# A helical minibinder against ATPase P

The target was a protein annotated as ATPase P, from Bacillota. The sequence used may represent a single domain of it.

Target sequence: MIFVEIPGRDNLNIKNIVFDYNGTVAEDGIMSLDTKENLKKISEKLKVYIITADTYGNVKKQCEGLPVSIETFPKGNATFYKKSFVEKLGPGETMVIGNGMNDIEMFKVATLSIAVIGEEGCAGKLIVQSDIVVSSIEKVFFMIENTNRIVATLRD

The binder was a 68-residue miniprotein that faced the target with two helices.

Starting binder sequence: SLEEDARIIQRLHDRLFDLFRRLKELERQGGENTRAYREIQREIREAYAELDKAIAKYKRRKREEAQQ

Co-folded model of the target and the binder:
């Protein structure tokens, strides 16, 4: 769990983090060793979920040995699945990380949303919906370890 | 009551995840262009509309009780 007091805004009490896979924690289906190491590190504080399409056994291989939960979504209804998953976890205790349009509904309900502009890019409408925008996944891990960056970004 | 509203929300979540599971099964079988797939998609939209209403009702009642 991480707790963040933000002047001018409700405090954050985060138990869960949900990452979209491609374009967010992975590029071309592959996670870097640094990303894998950081996922292990934050799992000491947060319950870590990676959400992906149902057809990729590759994600299971990439996540082998990591203390993460893999959630698969149907390709024909990714957007509502992601929202429903966050609602099931407790949206007021869940932060979400993504880059695509099918993340937009889960961004609307999660207590903290971070859009990542990586190699694949990021949907413009998702950026407008997000609380924070970062230029790499590494910035997300940094913020979790140094929550004063979250305060500095969101305070009034 | 807030307990009744919460039970309704839980039942709607359970239904949604069953529908998502069935949608995934059809995708594995190549059944995306079938009547069954379209029907499951319709049921998902309907269940979501009901869920949105149930959540809104729960939030209104929670605010009203907090003001007493």
């Amino acid at each position: 769990m991480i707790f963040v007091e933000i002047p001018g805004r409700d405090n954050l009490n985060i138990k869960n983090i949900v990452f979209d896979y491609n374009g967010t924690v992975a590029e071309d289906g592959i996670m870097s060793l640094d990303t894998k190491e950081n996922l292990k590190k934050i799992s000491e504080k947060l319950k870590v979920y990676i959400i992906t399409a149902d057809t990729y056994g590759n994600v299971k291989k990439q996540c082998e040995g990591l203390p993460v939960s893999i959630e698969t979504f149907p390709k024909g209804n990714a957007t509502f699945y992601k929202k429903s998953f966050v609602e099931k976890l407790g949206p007021g205790e869940t932060m979400v990380i993504g880059n695509g349009m099918n993340d937009i509904e889960m961004f609307k309900v999660a207590t903290l949303s971070i859009a990542v502009i990586g190699e694949e890019g990021c949907a413009g409408k998702l950026i407008v919906q997000s609380d924070i925008v970062v230029s790499s996944i590494e910035k997300v891990f940094f913020m979790i370890e140094n929550t004063n960056r979250i305060v500095a970004t969101l305070r009034d | 009551s807030l307990e009744e509203d919460a039970r309704i929300i839980q039942r709607l979540h359970d239904r949604l995840f069953d529908l998502f599971r069935r949608l995934k099964e059809l995708e594995r079988q190549g059944g995306e262009n079938t009547r069954a797939y379209r029907e499951i998609q319709r049921e998902i939209r309907e269940a979501y509309a009901e869920l949105d209403k149930a959540i809104a009702k729960y939030k209104r009642r929670k605010r009203e009780e907090a003001q007493q």

The site on the target joined a loop, Pro74 to Asn77, to a helix bearing Phe80, Tyr81, Lys83, Ser84, Phe85, Glu87 and Lys88, with Thr55 and Tyr56 in another loop. It thus offered nonpolar rings, backbone hydrogen-bonding groups and charged side chains. The binder's first helix met it through His13, Phe17, Phe20, Leu23, Lys24 and Glu27, and its second through Gln41, Tyr48 and Asp52.

All structures here were computed, and each change in binding is a model's assessment of the predicted interface, not a measurement. Each trial made several substitutions in the best binder so far, called the template, and was compared with it.

## Trial 1: Ile40Thr/Arg45Glu/Asp52Glu

In the binder's second helix, Ile40 had no persistent target contact, Arg45 grazed target Phe80, and Asp52 formed a salt bridge with target Lys83. The substitutions were predicted to be neutral, and the template stayed. Thr40 and Glu45 made no lasting contacts, while the longer Glu52 lost the bridge and approached the like charge of target Glu87. A new hydrogen bond from binder Tyr48 to target Lys83 may have helped offset this, although Tyr48 also lost contacts.

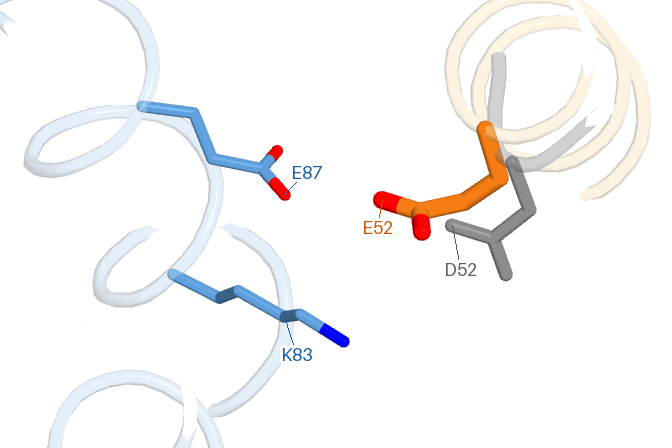
Asp52Glu beside target Lys83 and Glu87, with the old side chain gray, the new one orange and target residues blue. Here and below, any dashes link polar atoms that lie close in one sampled model; a bond that most other predictions lack is treated as absent in the text.

## Trial 2: Phe17Tyr/Phe20Leu/Lys24Arg/Asp52Tyr

Binder Phe17 lay against target Tyr81, Ser84, Phe85 and Lys88, and Phe20 against target Pro74, Asn77, Phe80, Tyr81 and Ser84. Lys24 hydrogen-bonded to the target's Thr72 backbone, and Asp52 paired with its Lys83. The variant ranked far lower, with no reliable placement on the target. Altering both central rings while removing a salt bridge probably disturbed too much of the interface.

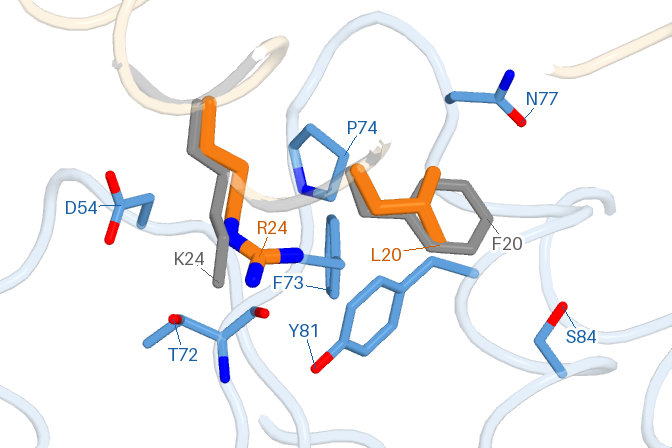
Phe20Leu and Lys24Arg, overlaid on the earlier pose, near target Thr72, Pro74 and Tyr81.

## Trial 3: Phe20Glu/Lys24Arg/Glu27Asn/Ile44Gly

Alongside binder Phe20 and Lys24, this trial changed Glu27, which hydrogen-bonded to the target backbone at Lys75 and Gly76, and Ile44, which brushed target Asn77 and Phe80. The effect was predicted to be strongly deleterious, and no dependable complex emerged. A carboxylate is costly to bury among nonpolar rings, and glycine tends to weaken helices; either could have contributed.

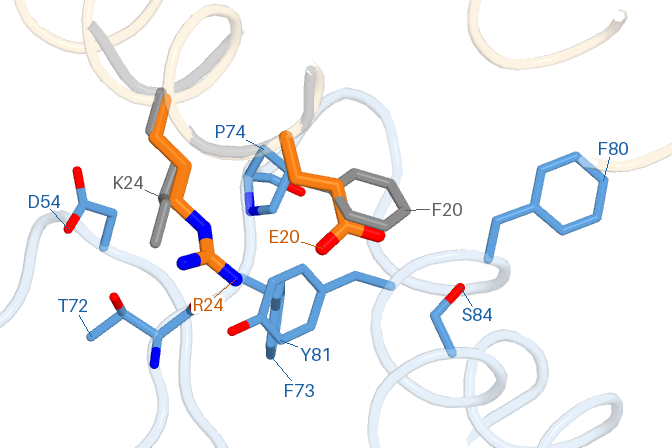
Phe20Glu and Lys24Arg, superimposed on the earlier pose, with target Pro74, Phe80 and Tyr81.

## Trial 4: Phe17Tyr/Lys24Tyr/Arg28Lys

In the binder's first helix, Phe17 contacted the target helix, Lys24 rested on target Phe73 and Pro74, and Arg28 had no stable partner. The modelled interface deteriorated sharply, leaving the binder's position uncertain. The hydroxyl added at 17 or the bulky ring at 24 may have fitted poorly.

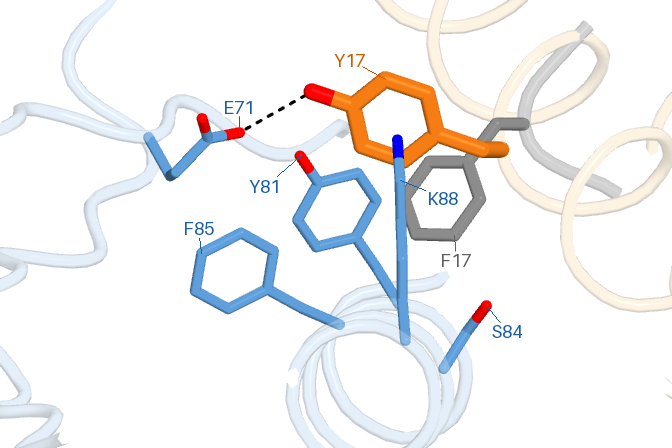
Phe17Tyr among target Tyr81, Ser84, Phe85 and Lys88.

## Trial 5: His13Phe/Glu25Ser/Asp52Glu

Binder His13 leaned on target Glu87, Glu25 made no regular contact, and Asp52 was bridged to target Lys83. This variant ranked higher and became the template. Phe13 touched both Glu87 and Lys88 of the target, plausibly covering their aliphatic stems. Ser25 remained free, and Glu52 again neared target Glu87. Since Asp52Glu had appeared in a neutral variant, the new ring was the likeliest contributor, though it was not tested alone.

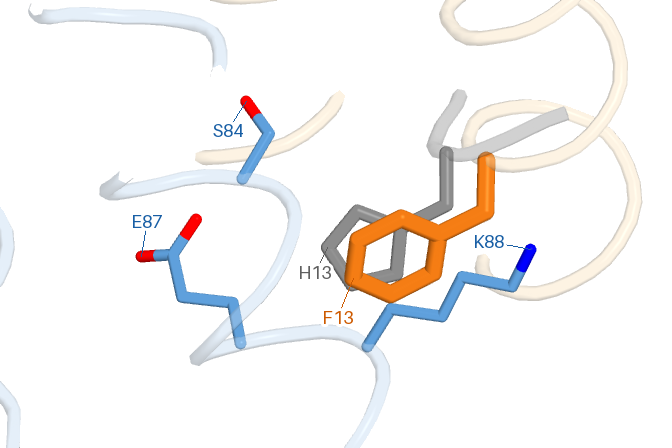
His13Phe next to target Ser84, Glu87 and Lys88.

## Trial 6: Leu23Ala/Arg28Asp/Thr34Ser

Binder Leu23 sat on target Pro74, Arg28 now skimmed target Thr55, and Thr34, in a loop, had no consistent contact. The modelled interface improved greatly, and all three substitutions were carried forward.

The new residues kept much the same contacts as the old, but others shifted. Binder Lys24 moved its hydrogen bond from target Thr72 to the backbone of target Ala53, while binder Ile44 and Tyr48 settled onto target Asn77 and Phe80, respectively. The smaller Ala23 may have let the helices seat differently, but the contacts did not clearly explain so large a gain.

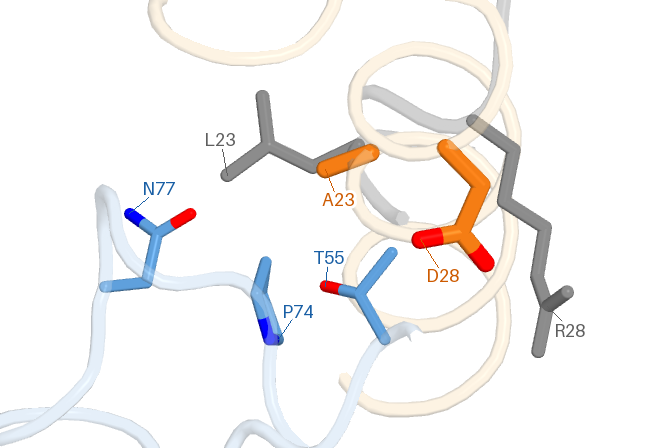
Leu23Ala and Arg28Asp with target Thr55, Pro74 and Asn77.

## Trial 7: Phe13Leu/Leu16Met/Lys24Phe/Tyr48Ser

Binder Phe13 covered target Glu87 and Lys88, and Leu16 just reached target Ser84. Lys24 bonded to the target backbone at Ala53 and Asp54, while Tyr48 lay on target Phe80 and hydrogen-bonded to target Lys83. The combination ranked far below the template. Phe24 spread over target Thr55, Thr72, Phe73 and Pro74, but the hydrogen bonds from positions 24 and 48 vanished, and Leu13 missed target Lys88. The new packing apparently could not make up for losses that included two aromatic rings.

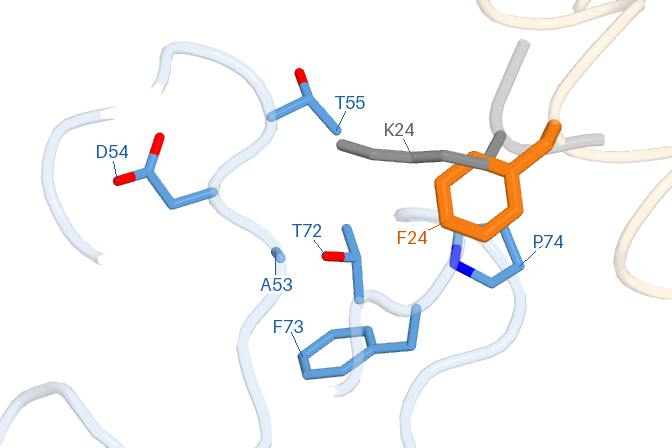
Lys24Phe near target Ala53, Asp54, Thr55 and Pro74.

## Trial 8: Glu27Lys/Tyr37Asp/Tyr48Trp

Binder Glu27 held the target loop by its backbone, Tyr37 lightly touched target Gly76, and Tyr48 engaged target Phe80 and Lys83. The changes were predicted to be highly deleterious and yielded no trustworthy pose. Lysine cannot accept hydrogen bonds from backbone amides as glutamate can, and tryptophan may have been too large at 48.

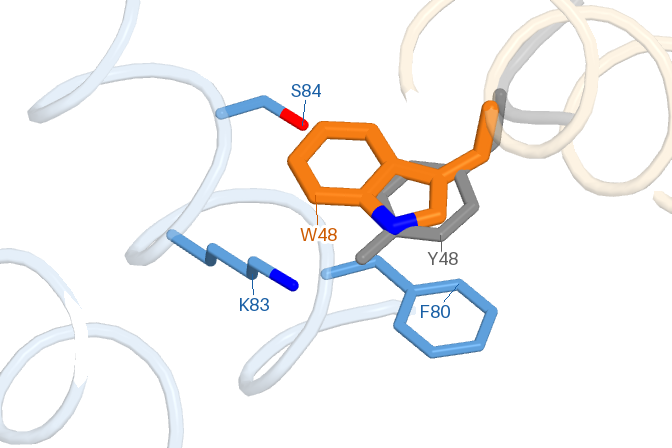
Tyr48Trp, placed on the earlier pose, beside target Phe80, Lys83 and Ser84.

## Trial 9: Phe17Tyr/Ala23Asp/Glu52Tyr/Lys59Glu

Binder Phe17 rested on the target helix and Ala23 on target Pro74. In this template Glu52 formed a salt bridge with target Lys83 despite nearby Glu87, and binder Lys59 had no fixed partner. The modelled interface deteriorated severely, and the binder could not be placed with confidence. A charge against the proline ring and loss of the bridge were plausible costs, as was the recurring Phe17Tyr.

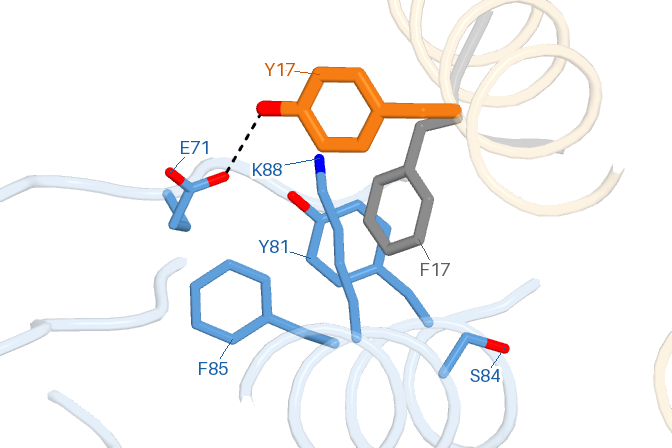
Phe17Tyr with target Tyr81, Phe85 and Lys88.

## Trial 10: Glu27His/Tyr48Phe/Ile55Glu

Binder Glu27 bonded to the target's Lys75 and Gly76 backbone, Tyr48 met its Phe80 and Lys83, and Ile55 lay against its Glu87. The variant ranked much lower, without a well-defined complex. Histidine probably could not reproduce the loop hydrogen bonds, and Glu55 would have faced a like charge. The effect of removing the hydroxyl at 48 could not be separated from these.

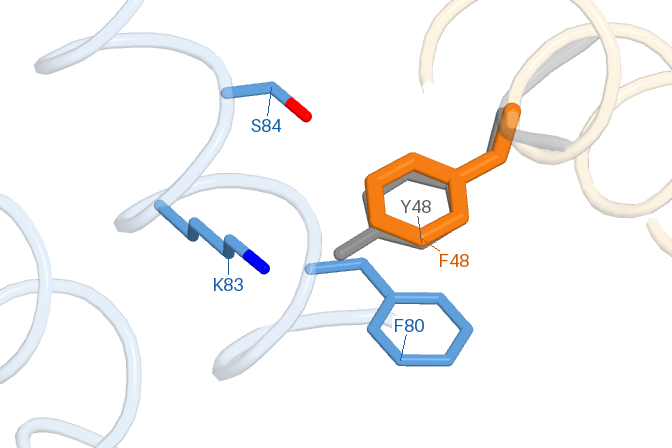
Tyr48Phe, overlaid on the earlier pose, near target Phe80 and Lys83.

## Trial 11: Lys24Leu/Asp28Asn/Tyr48Val/Ile55Tyr

Binder Lys24 bonded to the backbone of target Ala53 and Asp54, and Asp28 grazed target Thr55. Binder Tyr48 contacted target Phe80 and Lys83, and binder Ile55 touched target Glu87. This set was predicted to be deleterious, so the template was kept. Asn28 gained a hydrogen bond to target Thr55, and Leu24 and Tyr55 both found packing partners. However, Leu24 lost the backbone bonds and Val48 no longer reached target Lys83, which may have outweighed the gains.

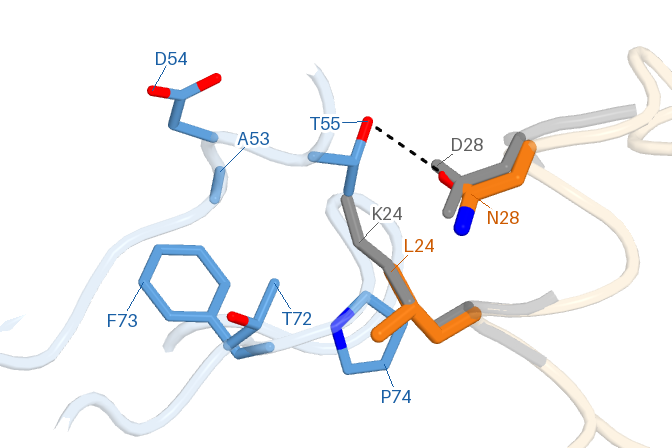
Lys24Leu and Asp28Asn around target Thr55, Thr72 and Pro74.

## Trial 12: Phe17Thr/Tyr37His/Glu52Tyr

Binder Phe17 spanned target Tyr81 to Lys88, Tyr37 brushed target Gly76, and Glu52 paired with target Lys83. The modelled interface deteriorated greatly, and no credible pose remained. Threonine was probably too small to cover the patch beneath the ring, and Tyr52 could form no salt bridge.

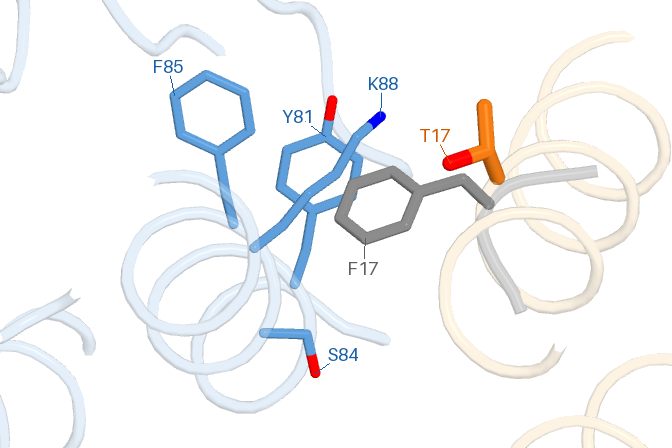
Phe17Thr, set on the earlier pose, facing target Tyr81, Ser84, Phe85 and Lys88.

## Trial 13: Phe13Thr/Phe20Tyr/Glu27Trp

All three positions lay along the binder's first helix: Phe13 on target Glu87 and Lys88, Phe20 on target Pro74, Asn77 and Tyr81, and Glu27 on the target loop. The result ranked far lower, with an unresolved binding mode. Lost surface at 13, an extra hydroxyl at 20 and a missing carboxylate at 27 could each have been responsible.

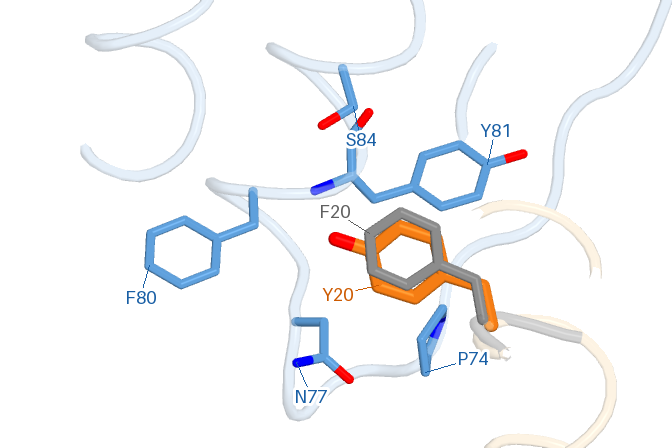
Phe20Tyr, superimposed on the earlier pose, among target Pro74, Asn77, Phe80 and Tyr81.

## Trial 14: Leu16Lys/Lys24Arg/Glu27Asp

Binder Leu16 made slight contact with target Ser84, while Lys24 and Glu27 both touched target Pro74 and bonded to target backbone. The substitutions were predicted to be strongly deleterious, giving no reliable complex. Arg24 and Asp27 preserved charge but altered reach, which may matter when the partner is backbone. Lys16 also brought a charge to the interface rim.

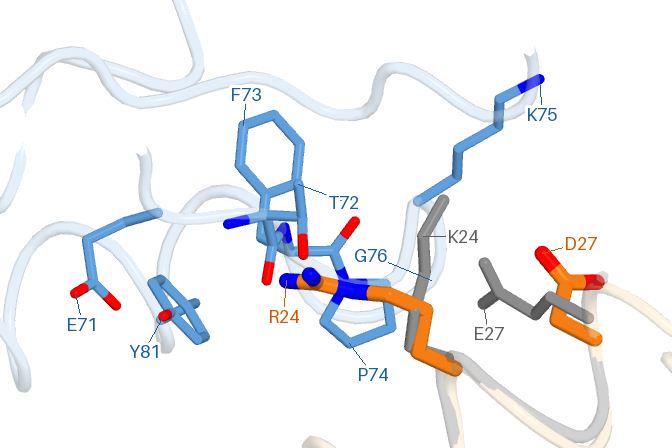
Lys24Arg and Glu27Asp, laid over the earlier pose, beside target Pro74, Lys75 and Gly76.

## Trial 15: Lys24Arg/Glu27Asp/Tyr48Ile/Lys59Glu

The backbone-bonding binder residues Lys24 and Glu27 were changed together with Tyr48, the partner of target Phe80 and Lys83, and the unengaged Lys59. The variant ranked far below the template. Arg24 bonded to target Thr72 instead of Ala53 and Asp54. The shorter Asp27 kept the bond to target Lys75 but lost that to Gly76, and Ile48 touched only target Phe80. Insufficient reach at 27 and 48 was a likely cause.

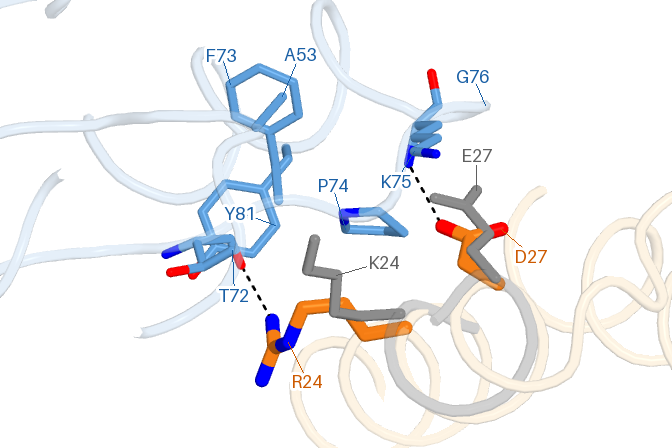
Lys24Arg and Glu27Asp with target Thr72, Pro74, Lys75 and Gly76.

## Trial 16: Lys24Ala/Tyr48Phe/Leu51Thr/Lys53Ala

Binder Lys24 bonded to the backbone of target Ala53 and Asp54, and Tyr48 to target Lys83. Binder Leu51 grazed target Ser84, and binder Lys53 had no lasting contact. The modelled interface improved, making this the new template.

Ala24 retained only the contact with target Pro74, and Phe48 lay against target Phe80 and Lys83; binder Thr51 and Ala53 stayed clear. Binder Asp28 gained a hydrogen bond to target Thr55, and Glu52 added packing against target Lys83. The hydrogen bonds from 24 and 48 were therefore dispensable here. Earlier losses at these positions may instead have reflected bulk at 24, an ill-fitting side chain at 48, or accompanying substitutions.

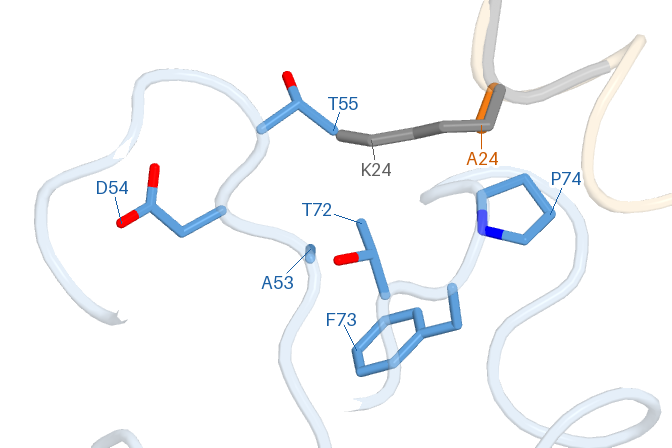
Lys24Ala near target Ala53, Asp54, Thr55 and Pro74.

## The resulting binder

The best design combined the substitutions of trials 5, 6 and 16. It ranked far higher than the start, with a confidently predicted interface.

Final binder sequence: SLEEDARIIQRLFDRLFDLFRRAASLEDQGGENSRAYREIQREIREAFAETEAAIAKYKRRKREEAQQ

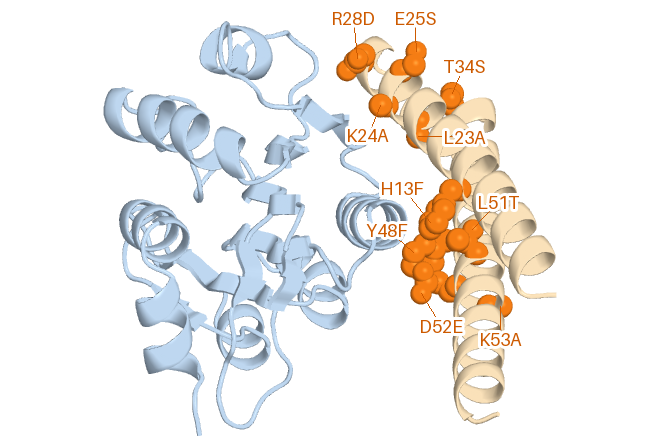
The final complex, with the target pale blue, the binder pale orange and side chains differing from the start as orange spheres.

## What the target wants from a binder

The predictions favored phenylalanines at binder positions 13, 17, 20 and 48, covering the target helix from Phe80 to Lys88 and reaching its Pro74. They favored alanines at 23 and 24 against that proline, and a full-length glutamate at 27 for the target's Lys75 and Gly76 backbone. Support came from binder Asp28 on target Thr55, Gln41 and Ile44 on target Asn77, an acidic residue at 52 for target Lys83, and binder Ile55 on target Glu87.

They disfavored variants that replaced Phe17, Phe20 or Glu27, even conservatively, as well as those with a charge at 23, arginine or a large hydrophobic residue at 24, tryptophan or a nonaromatic residue at 48, or tyrosine at 52. Because substitutions always came in groups, these preferences remain inferences from combinations.